Scientist: An arginine sits amid a run of nonpolar residues on a strand of our target, the putative pre-16S rRNA nuclease. What does a site like that ask of a 70-residue minibinder?

The target sequence is: MLERIIGLDVGDKWLGVALSDPMGIIARPLVVLERRDDFSDSETVIKLVNEYQAGKVVIGLPRLMSGHIGNQAEHVQHFASQVASLTDVPVLFQDERFSTADAQEIMKTNRKKKKAFFKQRDDAVAAAVILQDFLDQNRPAGGFS

The starting binder is: NEAERILRQFLDDVEAAIGYLREGFSEAIAAGLSDPAMDMYETAVIFAVRMLRKKYREFLRDMREWRESQ

Predicted starting complex, target first:
Amino acid sequence: MLERIIGLDVGDKWLGVALSDPMGIIARPLVVLERRDDFSDSETVIKLVNEYQAGKVVIGLPRLMSGHIGNQAEHVQHFASQVASLTDVPVLFQDERFSTADAQEIMKTNRKKKKAFFKQRDDAVAAAVILQDFLDQNRPAGGFS
Amino acid sequence: NEAERILRQFLDDVEAAIGYLREGFSEAIAAGLSDPAMDMYETAVIFAVRMLRKKYREFLRDMREWRESQ
Repeated sequence: MLERIIGLDVGDKWLGVALSDPMGIIARPLVVLERRDDFSDSETVIKLVNEYQAGKVVIGLPRLMSGHIGNQAEHVQHFASQVASLTDVPVLFQDERFSTADAQEIMKTNRKKKKAFFKQRDDAVAAAVILQDFLDQNRPAGGFS
Repeated sequence: NEAERILRQFLDDVEAAIGYLREGFSEAIAAGLSDPAMDMYETAVIFAVRMLRKKYREFLRDMREWRESQ
């Protein structure tokens, strides 16, 4: 991987954003954005794509545990199609069925909660977990050194 | 050989984590060390430490399996 990748956790109120390193090895939380509407939010994602020269956008897809698409996943798919309509950069999905527990564990480990905006930070961590799972599943054989 | 691959992979993981933390530090400085910027950097540090622990456990497992296969 020779390009940065943006990861998204699409919620009702908050859009969590994560970013990979240029080699695609590790993700980090980047920012949490307040949701407005799909079009305005999509434009903001495109600005981030351009700012970081991202080569892919990875969006978490919250399927039901049965594997079927529920209402939340349908809303995420609609948002993803809006983003895809505004860029030539591939927009891909990452299955979230099992990543939420990892996000909660990370957010809970030995941290002191200070203010309400720490709750918003959890959405950026969720995006980073989504992106990290994508990176681990698509890691090339061998190292980069 | 397989042992060399395992060692290089962990070295690459550590190097990526360092670069990641350097970027976060630079971004926090550029944001004037505001409360939101400091909180995001702290979150990034916690995430990086957790991910390196996961990579380290994977490294140990891979080395053990390689040794047992010899």

Colleague: We can compare each variant with the working design, meaning the best so far. Every structure and change in binding here is computed, and none is measured.

Scientist: Round one is F47L, in the binder's second helix. What happens?

Colleague: It ranks worse, so we keep the start. Leucine is smaller than phenylalanine, but neither binder can be placed reliably on the target, so contacts cannot explain the result.

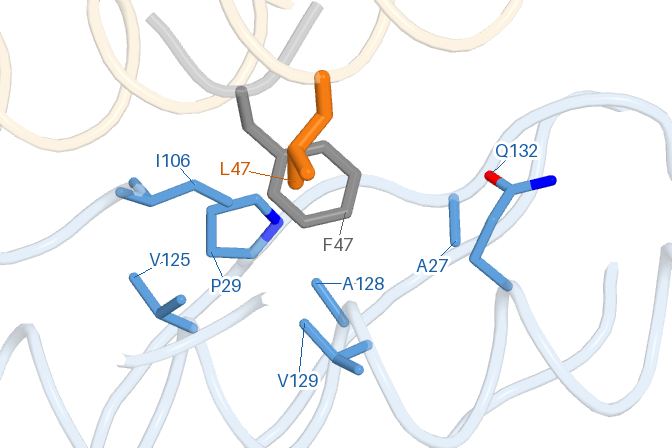
F47L is shown with target Pro29, Ile106 and Val129, with the old side chain gray, the new one orange and target residues blue. Each close-up shows one of several predicted models, with close polar atoms joined by dashes; the text follows the consensus of the predictions, so the two can differ.

Scientist: What about F47W with K55S, on the same helix?

Colleague: Predicted affinity falls. The pair enlarges an aromatic ring and removes a positive charge, but the binding geometry remains uncertain and their effects cannot be separated.

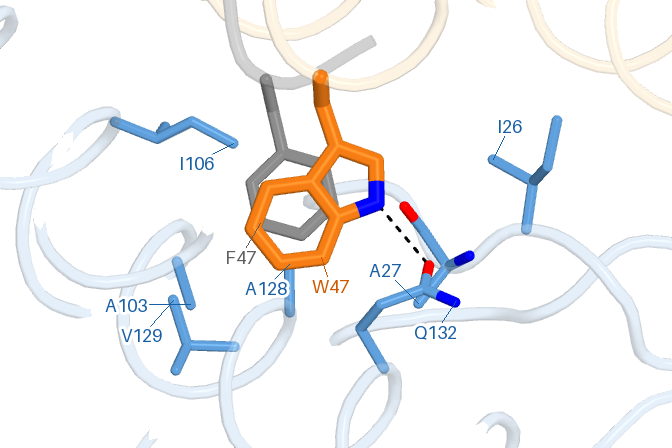
F47W is shown with target Ile26, Ile106 and Val129.

Scientist: And F47W with D12T, in the first helix?

Colleague: That also ranks worse than the start. Threonine removes a negative charge, yet there is still no dependable interface to interpret.

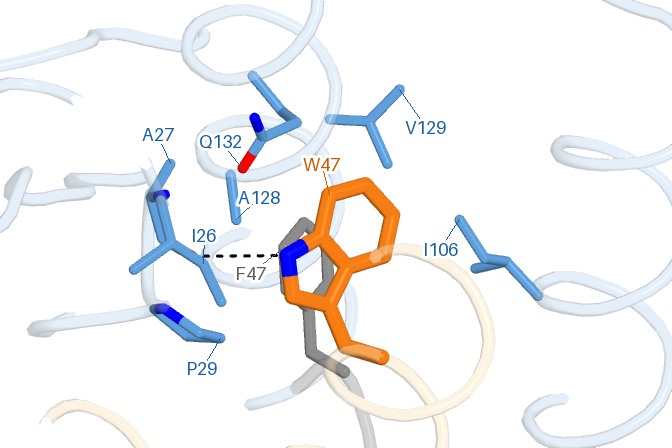
F47W appears with target Ala27, Pro29 and Ile106.

Scientist: Round four tries E23R alone.

Colleague: Predicted binding is reduced. This reverses a charge on the first helix, though with the binder's placement unsettled, the cause is unclear.

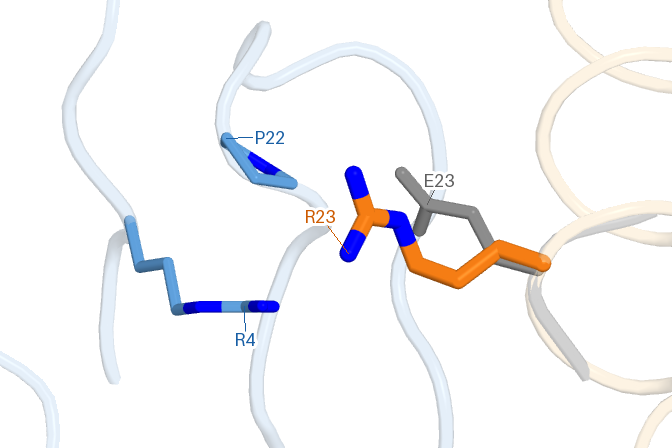
E23R is shown with target Arg4 and Pro22, with the old binder laid onto the new pose.

Scientist: How does D35E fare alongside F47L?

Colleague: Predicted affinity is lower, and the start remains the working design. The second helix gets a longer acid and a smaller hydrophobe, again without a trustworthy pose to explain the effect.

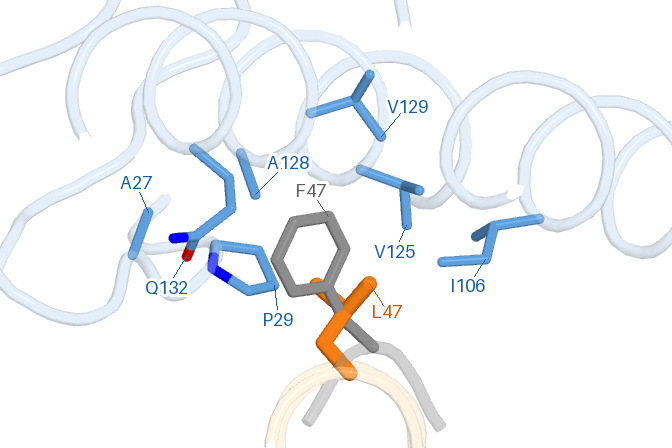
F47L appears with target Ala27, Val125 and Ala128.

Scientist: Round six is D13F, in the first helix.

Colleague: Predicted affinity rises sharply, and this becomes the working design. The binder now has a well-defined pose, with its Phe13 against Ile25 and Ile26 on a target loop. An aromatic ring can cover those greasy side chains, whereas aspartate would probably pay heavily to shed its water beside them.

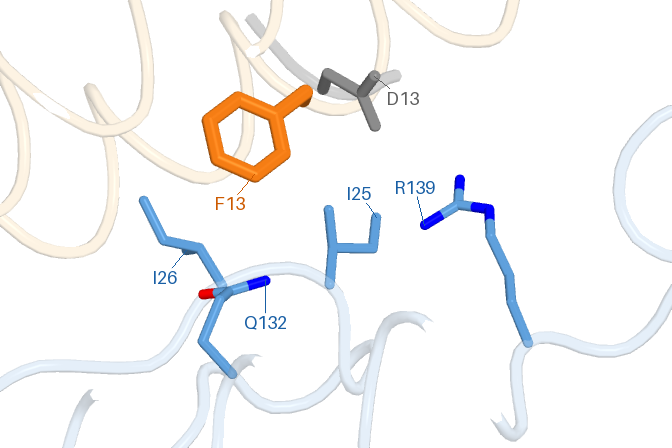
D13F is shown with target Ile25, Ile26, Gln132 and Arg139.

Scientist: Two turns along that helix, what does Y20E do?

Colleague: It ranks far better and is carried forward. The binder's Tyr20 lies against target Ile26, Ala27 and Arg28, hydrogen bonding to the Ala27 backbone. Glutamate gives up that bond but forms salt bridges with target Arg4 and Arg28, while touching Asp21 and Ile26. The binder's Glu23 loses its own bridge to target Arg28. One acid placed to reach both arginines seems well worth that exchange.

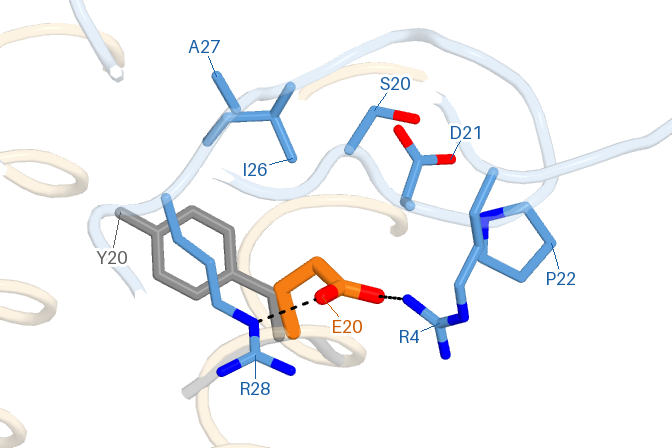
Y20E is shown with target Arg4, Ile26, Ala27 and Arg28.

Scientist: Round eight pairs T43L and R50N, both in the second helix.

Colleague: Predicted binding is essentially unchanged, so neither is kept. At binder position 43, leucine retains threonine's contact with target Arg121 and trades Pro29 for Met107 and Val125. At position 50, asparagine still touches target Ile106 but lacks arginine's salt bridge to Glu105. A gain might offset a loss, or both mutations might matter little.

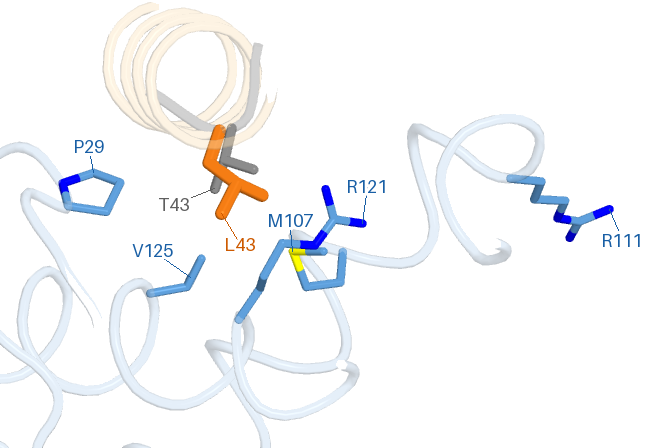
T43L is shown with target Pro29, Met107, Arg121 and Val125.

Scientist: What about A16D, between the binder's Phe13 and Glu20?

Colleague: Predicted affinity falls steeply. The binder's Ala16 sits against target Asp21 and Ile25, and with aspartate there, no reliable pose remains. The likely trouble is a larger, negative group pushed toward another acid and a hydrophobic side chain. Alanine stays.

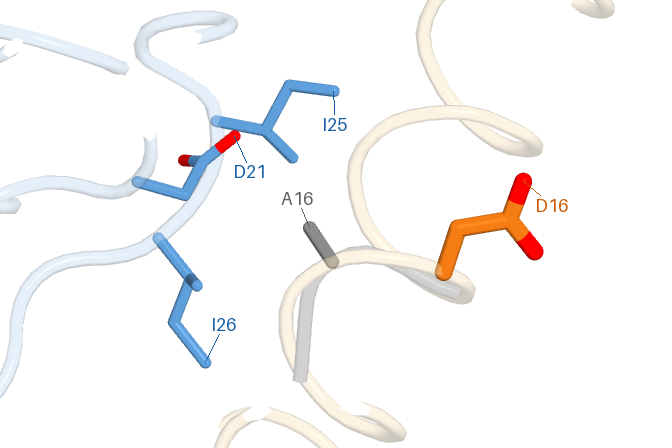
A16D is shown with target Asp21, Ile25 and Ile26, with the variant laid onto the earlier design's pose.

Scientist: Round ten combines F13A and F47L.

Colleague: It ranks far worse. Alanine at binder position 13 only grazes target Ile25 and loses Ile26. The binder's Phe47 reaches target Ala27, Pro29, Ile106, Ala128 and Val129, of which leucine keeps only Pro29 and Ile106. New contacts elsewhere, including binder Met51 against target Ile26, do not compensate. Reduced hydrophobic coverage is the probable cause, though this round cannot apportion it.

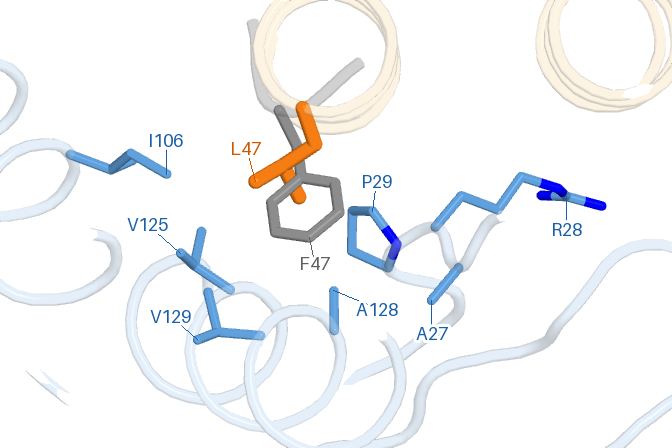
F47L is shown with target Ala27, Pro29, Ile106, Ala128 and Val129.

Scientist: What comes of A44Q with R50Y, on the second helix?

Colleague: Predicted binding is improved, and both join the working design. Where the binder's Ala44 simply touches target Pro29, glutamine also reaches Arg28 and hydrogen bonds to the Pro29 backbone. Tyrosine at position 50 gives up the salt bridge to target Glu105, but lies along Asp102, Glu105 and Ile106, hydrogen bonding to Asp102. A ring with a polar tip plausibly suits that partly greasy, partly acidic helix. The binder's Thr43 also gains a hydrogen bond to target Asn110. Neither mutation can take the credit alone.

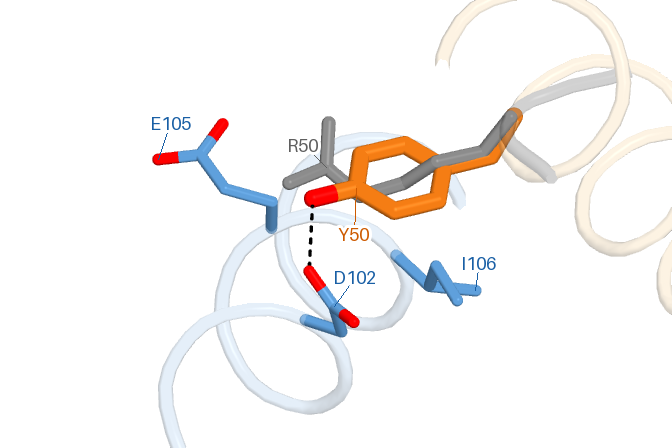
R50Y is shown with target Asp102, Glu105 and Ile106.

Scientist: Round twelve is E20R.

Colleague: Predicted affinity is lower. Arginine touches the same neighbours as glutamate, but the salt bridges to target Arg4 and Arg28 give way to positive charges close together. The binder's Glu23 regains its bridge to target Arg28, apparently too little to offset the lost attraction and added repulsion.

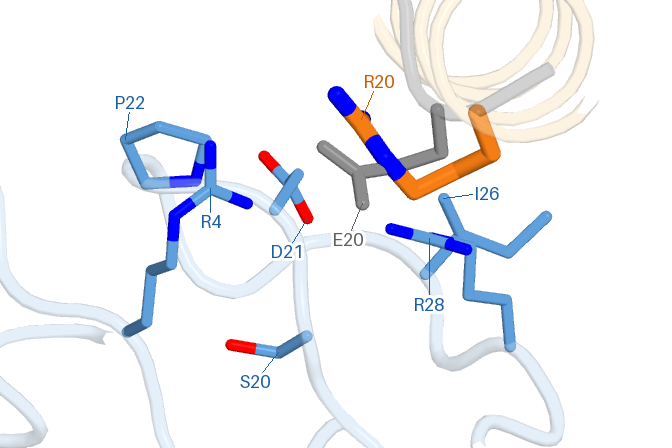
E20R is shown with target Arg4, Asp21 and Arg28.

Scientist: And F13L together with E27P, both in the first helix?

Colleague: The pair ranks worse. Leucine still contacts target Ile25 and Ile26, while proline loses the salt bridge from binder Glu27 to target Arg28. The binder's Thr43 also switches its hydrogen bond from target Asn110 to Arg121. Leucine may cover the loop less fully, or proline may disturb the helix, but neither effect is isolated.

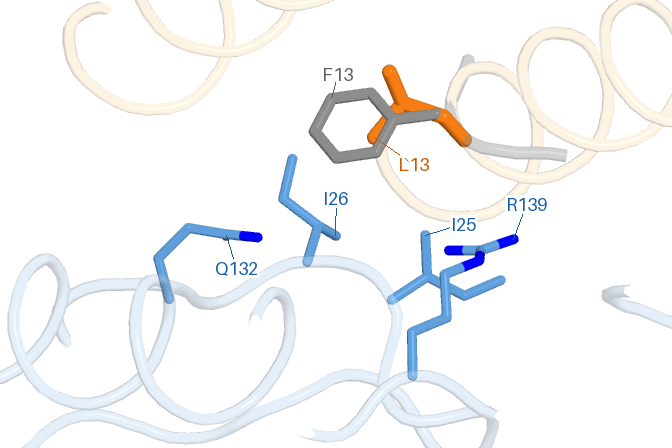
F13L is shown with target Ile25 and Ile26.

Scientist: Round fourteen puts tyrosine back with E20Y.

Colleague: Predicted affinity falls. The ring rests on target Ile26 and Arg28 but cannot replace glutamate's salt bridges. Binder Glu23 again pairs with target Arg28, while binder Glu42 loses its bridge to target Lys113. With tyrosine and arginine both trailing glutamate, negative charge looks like the useful property here.

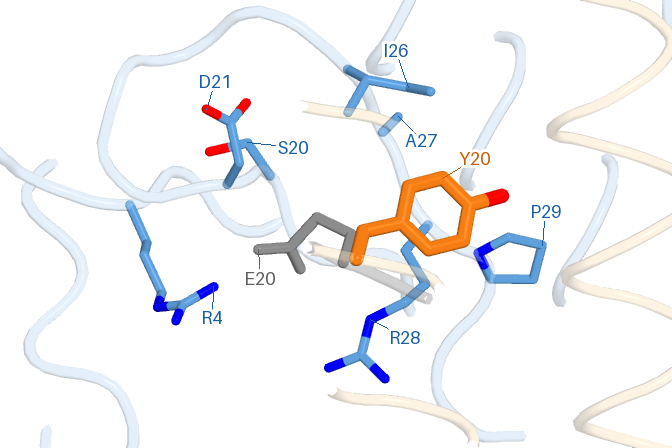
E20Y is shown with target Arg4, Ile26 and Arg28.

Scientist: What about E27R with K55A?

Colleague: It ranks about the same, and the working design stands. Arginine at binder position 27 exchanges the bridge to target Arg28 for one to Glu51, plus a hydrogen bond to Tyr52. Removing the binder's Lys55 loses a bridge to target Asp136 but also takes a positive charge away from Arg139. Each trade may roughly balance.

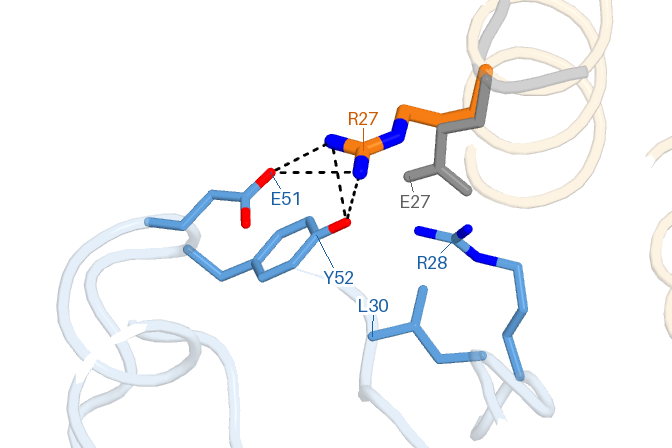
E27R is shown with target Arg28, Glu51 and Tyr52.

Scientist: Round sixteen tries F47L alone on the current working design.

Colleague: Predicted binding is reduced. Leucine keeps target Pro29 and Ile106 but loses Ala27, Ala128 and Val129. Nearby, binder Glu42 and Thr43 lose their polar links to target Lys113 and Asn110. This single mutation suggests that phenylalanine's broad ring is better at spanning the hydrophobic patch between the target's strand and helices.

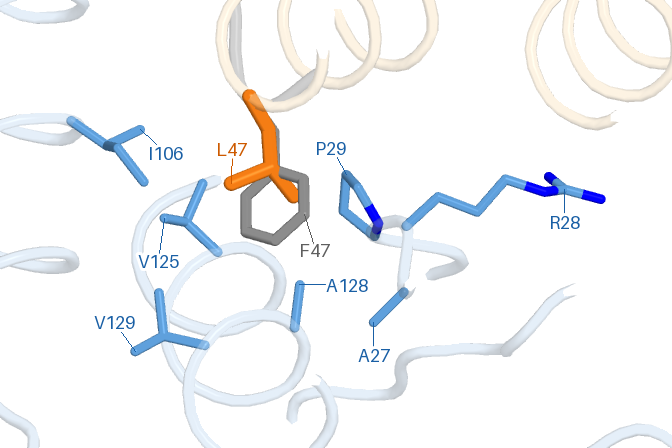
F47L appears with target Pro29, Ile106, Ala128 and Val129.

Scientist: How about F47M with Y50I?

Colleague: Predicted affinity is lower. Methionine reaches target Ile106, Ala128 and Val129 but misses Ala27 and Pro29 on the strand. Isoleucine retains target Glu105 and Ile106 but loses Asp102, hydrogen bond included. A new bridge from binder Arg53 to target Glu105 does not make up the difference. Either missing ring could be responsible, or both.

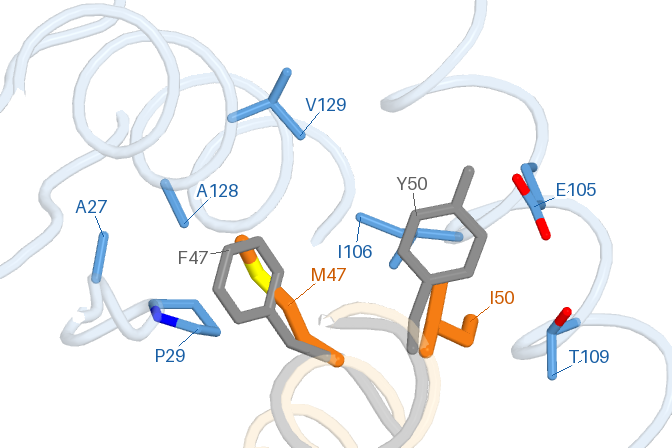
F47M and Y50I are shown with target Pro29, Glu105, Ile106 and Val129.

Scientist: Round eighteen is E27Y.

Colleague: Predicted affinity holds about level, so glutamate stays. Tyrosine makes no lasting target contact, which suggests that the bridge from binder Glu27 to target Arg28 is dispensable. Losing that bridge therefore probably doesn't explain the result for F13L with E27P.

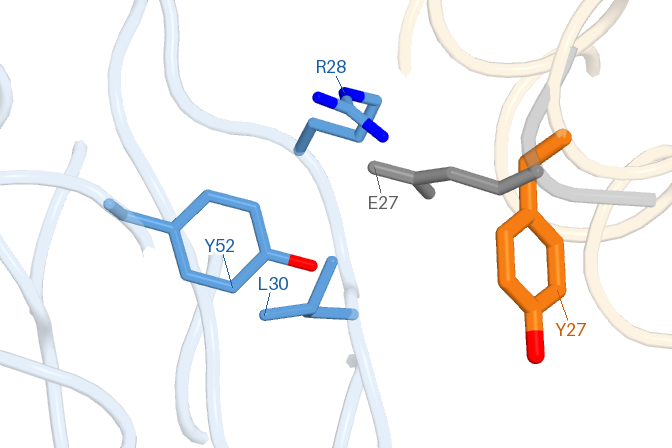
E27Y is shown with target Arg28, Leu30 and Tyr52.

Scientist: And P36Y, early in the second helix?

Colleague: Predicted binding is about unchanged, and the mutation isn't kept. Proline and tyrosine both rest against Phe118 on a target loop. Binder Met40 gains a contact with target Arg121, but neither that nor the larger ring brings an evident advantage.

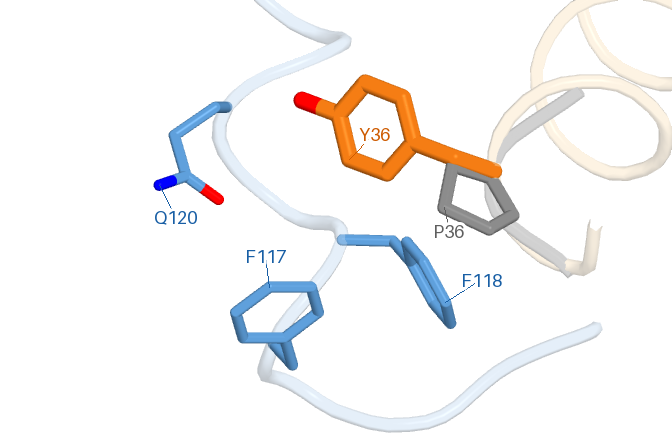
P36Y is shown with target Phe117, Phe118 and Gln120.

Scientist: Which design comes out best overall?

Colleague: The one from round eleven, carrying D13F, Y20E, A44Q and R50Y. It ranks far better than the start, and its interface is predicted with confidence.

Its sequence is: NEAERILRQFLDFVEAAIGELREGFSEAIAAGLSDPAMDMYETQVIFAVYMLRKKYREFLRDMREWRESQ

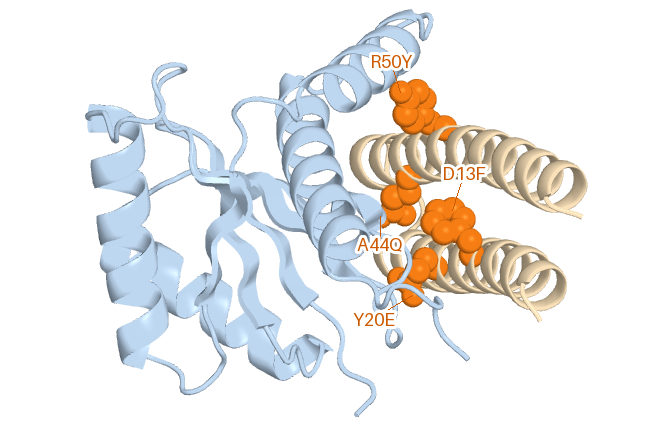
The whole final complex is shown with the target pale blue, the binder pale orange and side chains that differ from the start as orange spheres.

Scientist: So what does this target want from a binder?

Colleague: The predictions favor two hydrophobic anchors flanked by well-matched polar groups. On the binder's first helix, that means Phe13 covering target Ile25 and Ile26, a small Ala16 close to the same loop, and Glu20 pairing with target Arg4 and Arg28. On the second, they favor Phe47 spanning the patch from target Ala27 and Pro29 to Ile106, Ala128 and Val129. Binder Gln44 and Tyr50, supported only as a pair, add packing and hydrogen bonds on either side.

Binder positions 27 and 36 look more tolerant, since tyrosine at either changes little. The predictions argue against aspartate at 13 or 16, against replacing the acid at 20 with a positive or aromatic side chain, and against trading the ring at 47 for a smaller hydrophobe that covers only part of the patch.